Scientist: The target is a DUF6457 domain-containing protein from Microbacteriaceae: MTTDAPTPAELDEWVARLAPELGLDAADVPTGRVLDLARDVAHGVARPGAPVSAFVVGLAVGRGLDLDEALARVDALLAERRD

The starting antibody Fv, numbered sequentially along each chain, is: VH: QVQLVQSGAEVKKPGASVKVSCKASGFTFTSGGYHWVRQAPGQRLEWMGWIYAKFGNKIYDAKFQGRVTITRDTSASTAYMELSSLRSEDTAVYYCARDDDIFGNLEVWGQGTLVTVSS VL: DIVMTQSPDSLAVSLGERATINCKSSQSLLDIYYGINLLAWYQQKPGQPPKLLIYWASRRASGVPDRFSGSGSGTDFTLTISSLQAEDVAVYYCKQQLDLHTFGGGTKVEIK

Here is the predicted structure of the unmutated complex.
């Protein structure tokens, strides 16, 4: 076990501090799903697309789109990219 | 316990093909990229290509384009590498390795599969 | 295509002494979006698969002793073993991962 890379616990602790600072409940932050999204976009598009896609999904969810639906739409776009 | 277990050693004649399997256990198969790396006797490690298990998108190194096919079977949690038109220079140990982040670090490796190409 | 060059090809070092391995890339390995160098070091002992030692040029992977350290940026990188142990006899490879993946030629480390 290493302490040199982020772990789920360290990241959860960061989110627990960050979310209230921005007026949000940390329990509402879907950290694991965001990490899955980031991995999918980095492998399917490019590494810098990961944080941008996370922000775009966050905006859509903030405006009322269901998270499962948002992620399904992203999956569909990534699946269309053949290589 | 996280591991990649590869199929056994193979002896092939020039002109044949070989298909090596790499079965993943101890983690979600679809959350990773699966890379193939070979090493001829006494030679450097040579990256061949990868596949992202979830979507099946793949990229090959230019050296192997046209001869290598990397696939996966998500129901079997297994990645495959097939190399065709074998020559004696293809004699090597073939490794699979897995990344699970956005940066491509190869943290988990299979035990290697020796492929010997001889007349 | 990014070319990776390691030096020396082989290195003999007395037990307890410092070993220094150099790796040069034909292009900068700095990912400008994340501010990290996408260079990793792998150790391969005889008859074994490679093992990740160092990632992002300078971060030790899990379970790697702190006598291993990585440094450098851009095109010039160094792996240092501060006090060579018998179990450190291996071939060491750098690998760029900015644009696909390319291994260096390897440096064989032996005990003098």
């Amino acid at each position: 076990m290493t302490t040199d890379a982020p772990t789920p616990a360290e990241l959860d602790e960061w989110v627990a501090r960050l979310a209230p600072e921005l007026g949000l409940d940390a329990a509402d932050v879907p950290t694991g799903r965001v990490l899955d999204l980031a991995r999918d976009v980095a492998h399917g598009v490019a590494r810098p697309g990961a944080p941008v896609s996370a922000f775009v999904v966050g905006l859509a969810v903030g405006r009322g789109l269901d998270l499962d639906e948002a992620l399904a739409r992203v999956d569909a776009l990534l699946a269309e990219r053949r290589d | 316990q996280v591991q990649l277990v590869q199929s056994g050693a193979e002896v092939k004649k020039p002109g044949a093909s070989v298909k090596v399997s790499c079965k993943a256990s101890g983690f979600t198969f679809t959350s990773g990229g699966y890379h193939w790396v070979r090493q001829a006797p006494g030679q450097r490690l040579e990256w061949m290509g990868w596949i992202y298990a979830k979507f099946g998108n793949k990229i090959y190194d230019a050296k192997f384009q046209g001869r290598v096919t990397i696939t996966r079977d998500t129901s079997a949690s297994t990645a495959y590498m097939e190399l065709s038109s074998l020559r004696s220079e293809d004699t090597a140990v073939y490794y699979c390795a897995r990344d699970d982040d956005i940066f491509g670090n190869l943290e988990v490796w299979g035990q290697g599969t020796l492929v010997t190409v001889s007349s | 295509d990014i070319v990776m060059t390691q030096s020396p090809d082989s290195l003999a070092v007395s037990l307890g002494e410092r070993a220094t391995i150099n790796c040069k890339s034909s292009q900068s390995l700095l990912d400008i979006y994340y501010g990290i160098n996408l260079l990793a070091w792998y150790q391969q002992k005889p008859g074994q698969p490679p093992k990740l030692l160092i990632y992002w040029a300078s971060r030790r992977a899990s379970g790697v002793p702190d006598r291993f350290s990585g440094s450098g940026s851009g095109t010039d990188f160094t792996l240092t073993i501060s006090s060579l142990q018998a179990e450190d006899v291996a071939v060491y490879y750098c690998k760029q991962q900015l644009d696909l993946h390319t291994f260096g030629g390897g440096t064989k480390v032996e005990i003098k």

Colleague: All structures and binding effects here come from computation rather than measurement.

Scientist: What does heavy Asn57Thr + light Tyr34Arg + light Ser62Arg do?

Colleague: Heavy Asn57 hydrogen-bonds to target His43's backbone. Light Tyr34 bonds to target Arg47's backbone and lies against Arg47, Pro48 and Pro51, while light Ser62 has no steady contact. Predicted affinity is far lower, with no reliable pose. Placing arginine beside target Arg47 may cause repulsion.

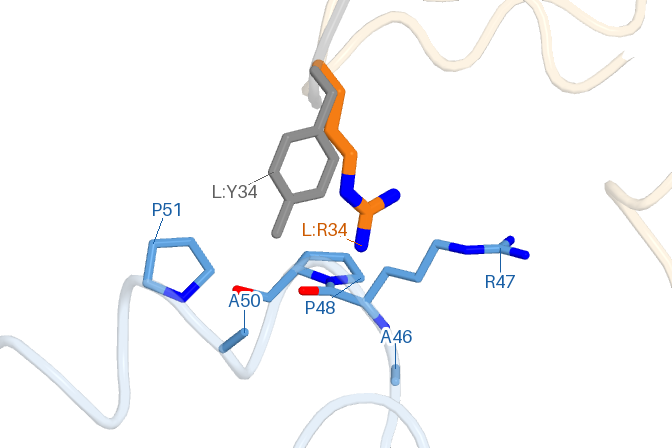
Light Tyr34Arg overlaid on the earlier pose near target Arg47, Pro48 and Pro51, with the old side chain gray, the new orange and the target blue. Throughout, dashed lines are the polar contacts of just the one model drawn; the text follows the consensus of the predictions, so the two can differ.

Scientist: And heavy Asp99His + heavy Asp101Ser + light Tyr34Phe?

Colleague: Heavy Asp99 hydrogen-bonds to target His43, heavy Asp101 grazes Arg39 and His43, and light Tyr34 holds Arg47. The mutant is a poorer predicted binder, and its placement is uncertain. Losing hydrogen-bonding groups, including the tyrosine hydroxyl, could explain that.

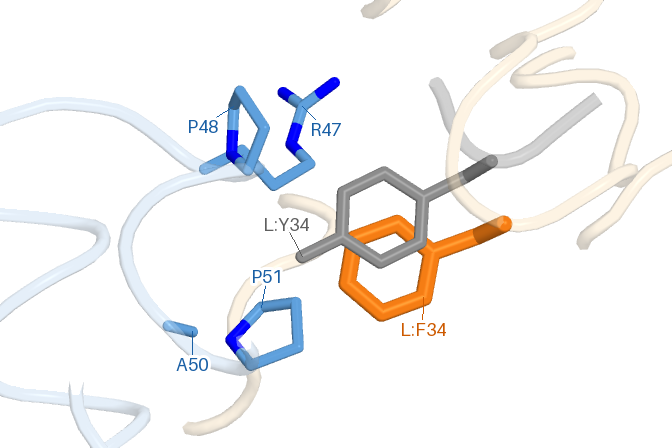
Light Tyr34Phe near target Arg47, Pro48 and Pro51.

Scientist: What about heavy Lys54Tyr + heavy Phe103Glu?

Colleague: Heavy Lys54 forms salt bridges with target Asp40 and Asp75. Heavy Phe103 rests against target Arg47 and bonds to it through its backbone. This is predicted to bind far more weakly, without a dependable pose. Glutamate might pair with arginine, but a charge pair and an aromatic contact are sacrificed together.

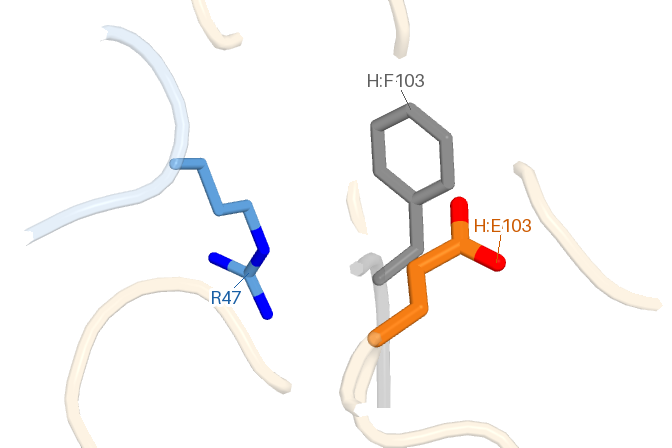
Heavy Phe103Glu overlaid on the earlier pose beside target Arg47.

Scientist: How does heavy Ser31Asp + heavy Lys54Asn + heavy Phe103Tyr fare?

Colleague: Heavy Ser31's backbone bonds to target Arg39, and the other two residues hold the aspartates and Arg47 as before. Predicted affinity is lower and the pose is unsettled. Removing positive charge and adding negative charge probably suits this aspartate-rich surface poorly.

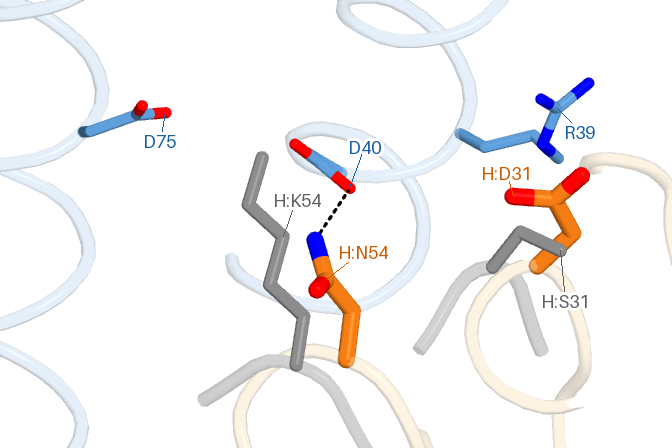
Heavy Lys54Asn and Ser31Asp near target Arg39, Asp40 and Asp75.

Scientist: Next is heavy Tyr52Thr + heavy Asp101Asn + light Ser62Gly.

Colleague: Heavy Tyr52, in CDR-H2, nestles against target Arg39, Asp40 and His43 and hydrogen-bonds to Asp40. The other two touch little or nothing. The mutant is expected to be a much weaker binder, with no trustworthy pose. Threonine is probably too short to replace the ring.

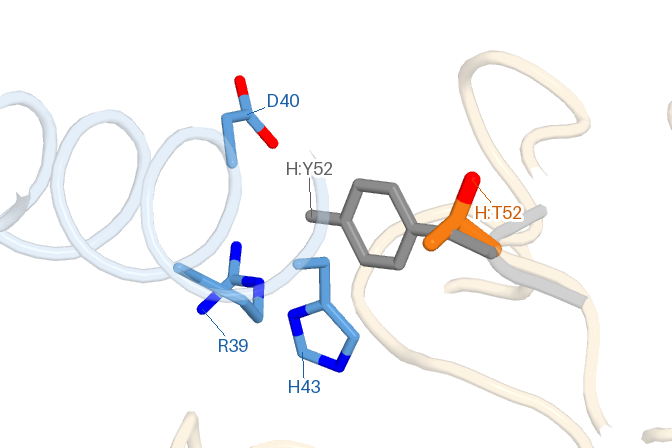
Heavy Tyr52Thr overlaid on the earlier pose near target Arg39, Asp40 and His43.

Scientist: What happens with heavy Ser31Lys + heavy Asp99Glu + heavy Asp100Pro?

Colleague: Heavy Ser31 bonds to target Arg39, heavy Asp99 bonds to His43, and heavy Asp100 only brushes Arg39. Predicted affinity is higher, so this becomes the reference. Heavy Lys31 forms salt bridges with target Asp4 and Asp36, heavy Glu99 lies against His43, and heavy Pro100's backbone bonds to Arg39. Charge pairing and a stiffer CDR-H3 may both contribute.

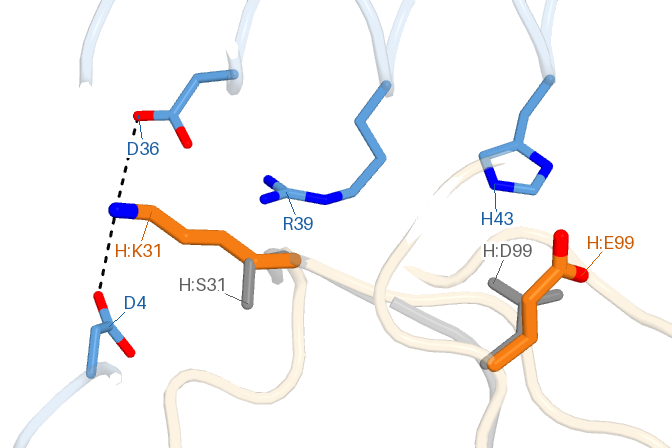
Heavy Ser31Lys and Asp99Glu with target Asp4, Asp36, Arg39 and His43.

Scientist: From there, what about heavy Trp50His + heavy Lys54Tyr?

Colleague: Heavy Trp50 leans on target His43, and heavy Lys54 pairs with Asp40 and Asp75. This is a far poorer predicted binder that cannot be placed reliably. A smaller ring and the missing charge are both plausible causes.

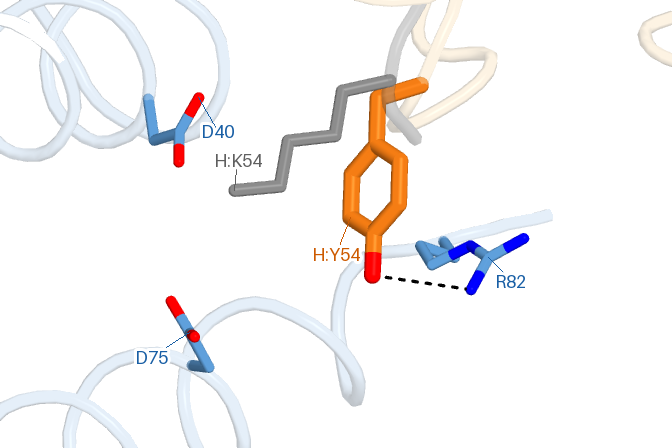
Heavy Lys54Tyr near target Asp40, Asp75 and Arg82.

Scientist: And heavy Tyr52Leu + heavy Phe55Ile + heavy Asp101Asn?

Colleague: Heavy Tyr52 spans target Arg39, Asp40 and His43, while heavy Phe55 covers Asp40, Asp75, Leu78 and Ala79. Heavy Asp101's backbone now bonds to His43. Predicted affinity is much lower, and the pose is doubtful. Branched side chains may fit these helix surfaces less well than flat rings.

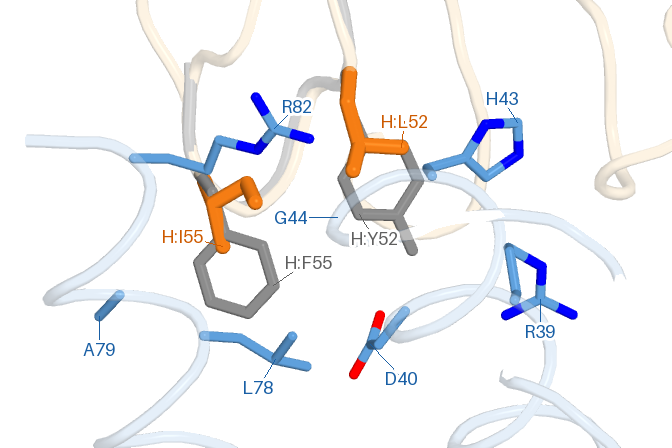
Heavy Phe55Ile and Tyr52Leu overlaid on the earlier pose near target Asp40, His43, Leu78 and Ala79.

Scientist: What does heavy Phe27Asn + heavy Gly104Asp + light Tyr33Val give?

Colleague: Heavy Phe27 skims target Thr2 to Asp4, heavy Gly104 skims Arg47, and light Tyr33 sits against Pro48. The mutant is predicted to bind more weakly. Heavy Asp104 gains a salt bridge to Arg47 and light Val33 still touches Pro48. However, the pose shifts, and heavy Thr28 and Lys31 lose their bonds to target Asp4, which may outweigh the gain.

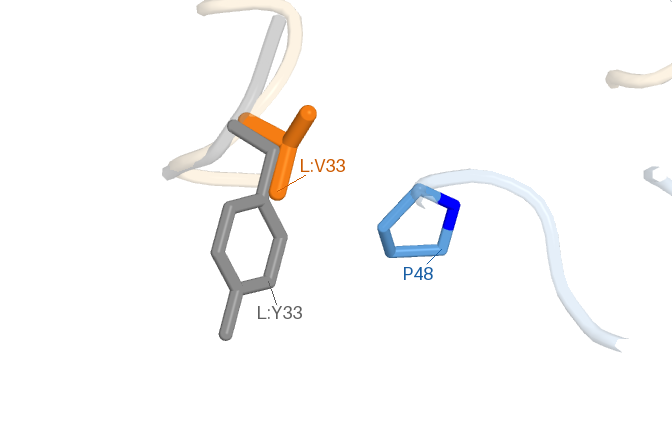
Light Tyr33Val beside target Pro48.

Scientist: How about heavy Thr28Val + heavy Tyr52Trp + light Leu98Gly?

Colleague: Heavy Thr28 hydrogen-bonds to target Asp4, heavy Tyr52 does so to Asp40, and light Leu98 grazes Arg47. It is expected to be a weaker binder, with an uncertain pose. Both heavy swaps remove a hydroxyl that suits aspartate, and tryptophan may also crowd the site.

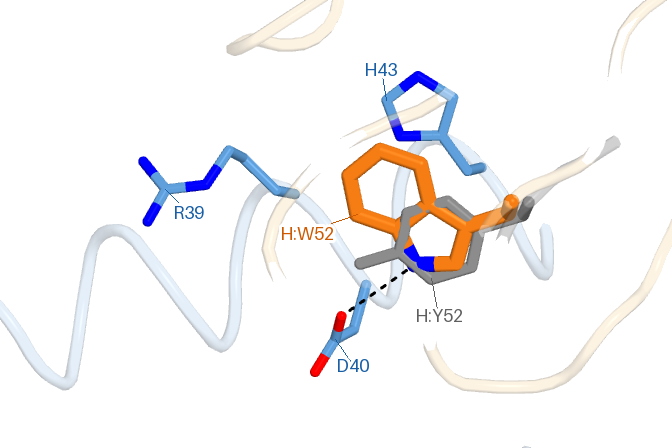
Heavy Tyr52Trp near target Arg39, Asp40 and His43.

Scientist: Next is heavy Gly33Ala + heavy Pro100Leu + light Ile36Lys.

Colleague: Of these, only heavy Pro100 has a steady contact, its backbone bond to target Arg39. This is a better predicted binder and the new reference. Heavy Leu100 keeps that bond, heavy Ala33 reaches target His43, and heavy Tyr52 adds a bond to Asp40's backbone. Light Lys36 makes no steady contact. The alanine's methyl may fill a gap, though its effect isn't isolated.

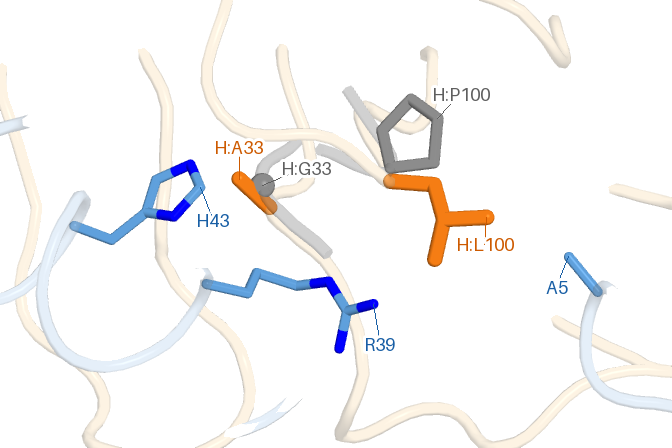
Heavy Pro100Leu and Gly33Ala near target Ala5, Arg39 and His43.

Scientist: What about heavy Trp50Ser + heavy Tyr52Ser?

Colleague: Both rings flank target His43, and heavy Tyr52 also holds Arg39 and Asp40. Predicted affinity is far lower, with no credible pose. Serines probably leave a hollow where the rings cradled the histidine.

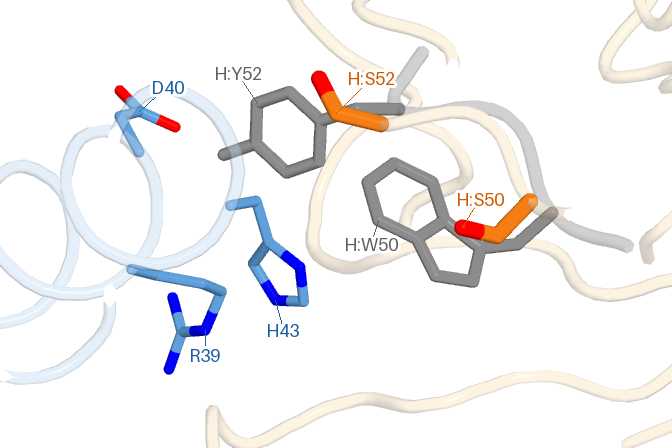
Heavy Tyr52Ser and Trp50Ser near target Arg39, Asp40 and His43.

Scientist: And heavy Lys31Arg + heavy Leu100Pro + light Leu100Gly?

Colleague: Heavy Lys31 pairs with target Asp4 and Asp36, heavy Leu100's backbone bonds to Arg39, and light Leu100 has no steady partner. Predicted affinity is essentially unchanged, so the reference stays. Heavy Pro100 keeps the bond and touches target Thr2. Heavy Arg31 keeps the salt bridges but approaches the like-charged Arg39, so gains and costs may cancel.

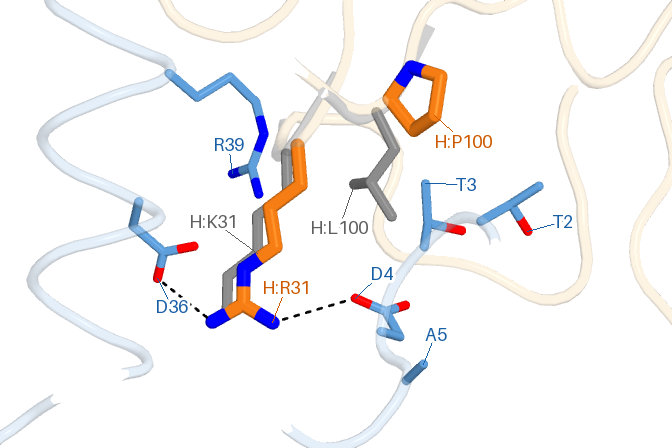
Heavy Lys31Arg and Leu100Pro near target Thr2, Asp4, Asp36 and Arg39.

Scientist: What does heavy Gly32Ala + heavy Leu100Pro do?

Colleague: Heavy Gly32 brushes target Arg39, and heavy Leu100 bonds to it through the backbone. The mutant is predicted to bind more tightly and takes over as the reference. Those contacts persist, and light Leu38 settles against target Arg47. The contacts explain little, though alanine and proline may both steady their loops.

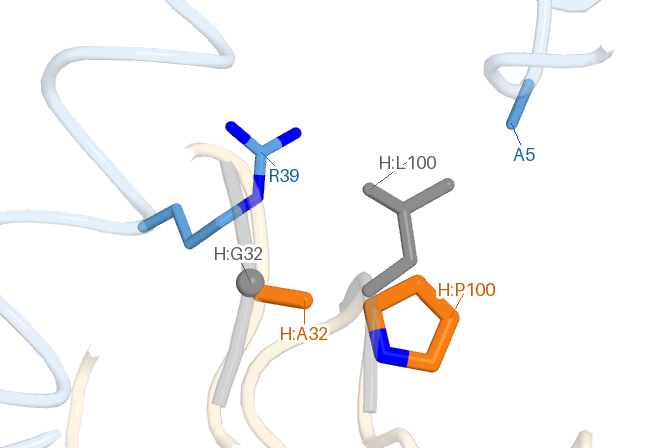
Heavy Leu100Pro and Gly32Ala near target Ala5 and Arg39.

Scientist: How does heavy Ala33Gly + heavy Lys54Arg + heavy Lys58Thr compare?

Colleague: Heavy Ala33 touches target His43, heavy Lys54 pairs with Asp40 and Asp75, and heavy Lys58 has no steady contact. It is expected to be a far weaker binder. Heavy Arg54 keeps the salt bridges, but heavy Gly33 no longer reaches His43. Heavy Glu99 loses a hydrogen bond to His43, and heavy Phe103 loses its bond to target Arg47. Preserving charge seems insufficient when the surrounding fit loosens.

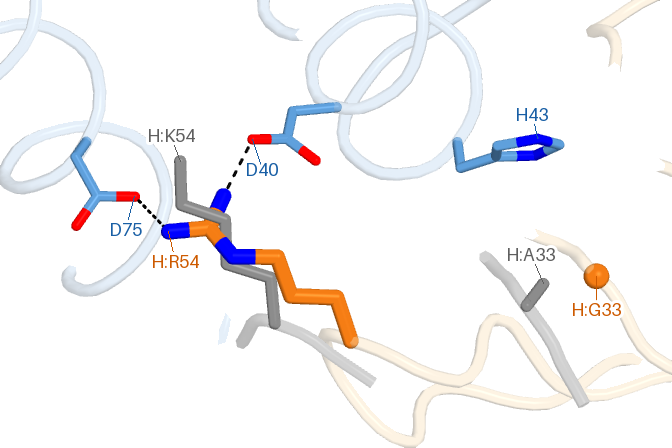
Heavy Lys54Arg and Ala33Gly near target Asp40, His43 and Asp75.

Scientist: And heavy Phe103Pro + light Asp31His + light Tyr34Arg?

Colleague: Heavy Phe103 and light Tyr34 each press against target Arg47 and hydrogen-bond with it, while light Asp31 grazes it. This is a much poorer predicted binder, with an unresolved pose. Arg47 probably suffers from losing its aromatic neighbours and facing a more positive surface.

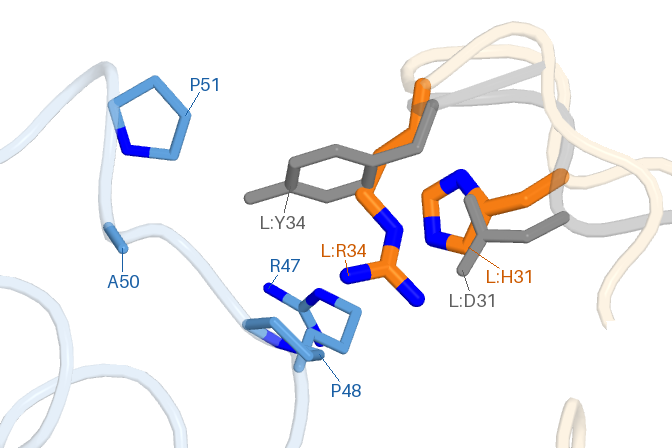
Light Tyr34Arg and Asp31His near target Arg47, Pro48 and Pro51.

Scientist: What about heavy Lys31Arg + light Gly35Leu + light Arg59Thr?

Colleague: Heavy Lys31 now pairs with target Asp36, and neither light residue makes steady contact. Predicted affinity is lower. Heavy Arg31 reaches both Asp4 and Asp36 but again approaches target Arg39. Repulsion may offset the added salt bridge, and the light swaps could disturb their loops.

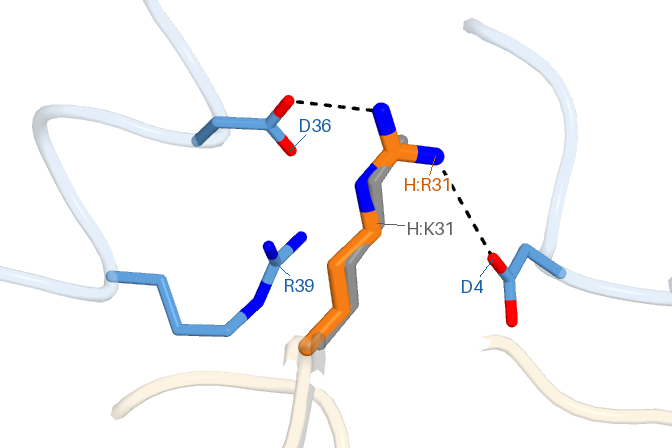
Heavy Lys31Arg with target Asp4, Asp36 and Arg39.

Scientist: And heavy Tyr52Phe + heavy Gly56Ser?

Colleague: Heavy Tyr52 lies against target Arg39, Asp40 and His43, bonding to Asp40's side chain and backbone. Heavy Gly56 has no steady contact. The mutant is predicted to bind more weakly. Phenylalanine keeps the ring contacts but loses the hydrogen bonds, suggesting that the hydroxyl matters, although replacing the glycine could also strain the loop.

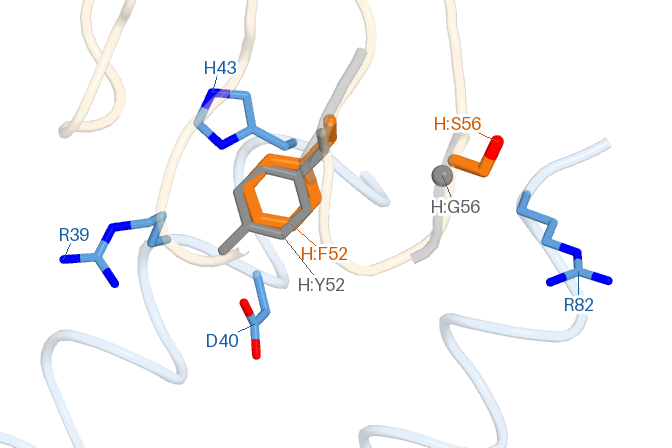
Heavy Tyr52Phe and Gly56Ser near target Arg39, Asp40, His43 and Arg82.

Scientist: Which design comes out best overall?

Colleague: The one carrying heavy Ser31Lys + Gly32Ala + Gly33Ala + Asp99Glu + Asp100Pro, with light Ile36Lys. Its predicted affinity is far higher than the starting design's, and its modelled interface is moderately confident.

Its sequence is: VH: QVQLVQSGAEVKKPGASVKVSCKASGFTFTKAAYHWVRQAPGQRLEWMGWIYAKFGNKIYDAKFQGRVTITRDTSASTAYMELSSLRSEDTAVYYCAREPDIFGNLEVWGQGTLVTVSS VL: DIVMTQSPDSLAVSLGERATINCKSSQSLLDIYYGKNLLAWYQQKPGQPPKLLIYWASRRASGVPDRFSGSGSGTDFTLTISSLQAEDVAVYYCKQQLDLHTFGGGTKVEIK

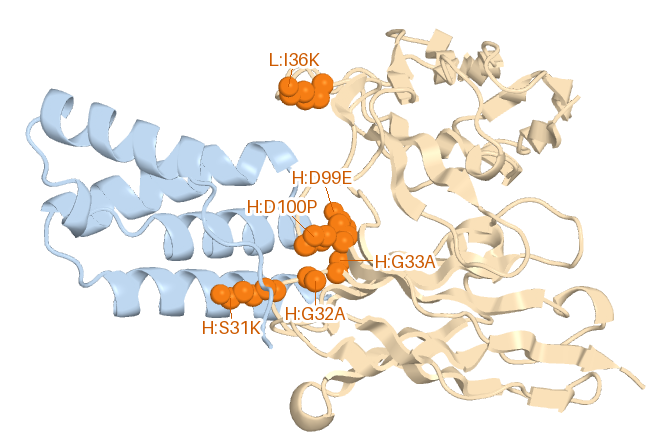
The whole final complex, with the target pale blue, the binder pale orange and side chains that differ from the start as orange spheres.

Scientist: So what does this target want from a binder?

Colleague: The predictions favor lysines at heavy 31 and 54, facing target Asp36 and the Asp40 and Asp75 pair, with heavy Thr28 bonding to Asp4. Around target His43 they favor heavy Trp50, Tyr52, Ala33 and Glu99, with the tyrosine hydroxyl reaching Asp40. Heavy Phe55 covers target Leu78 and Ala79. Target Arg47 is best served by the rings of heavy Phe103 and light Tyr34, together with backbone hydrogen bonds. Heavy Ala32 and Pro100 may help by holding the loops in shape.

The swaps came in groups, so individual assignments remain inferences. Still, the predictions argue against shrinking the aromatic residues, removing hydroxyls or positive charges that face aspartates, and placing arginine near target Arg39 or Arg47.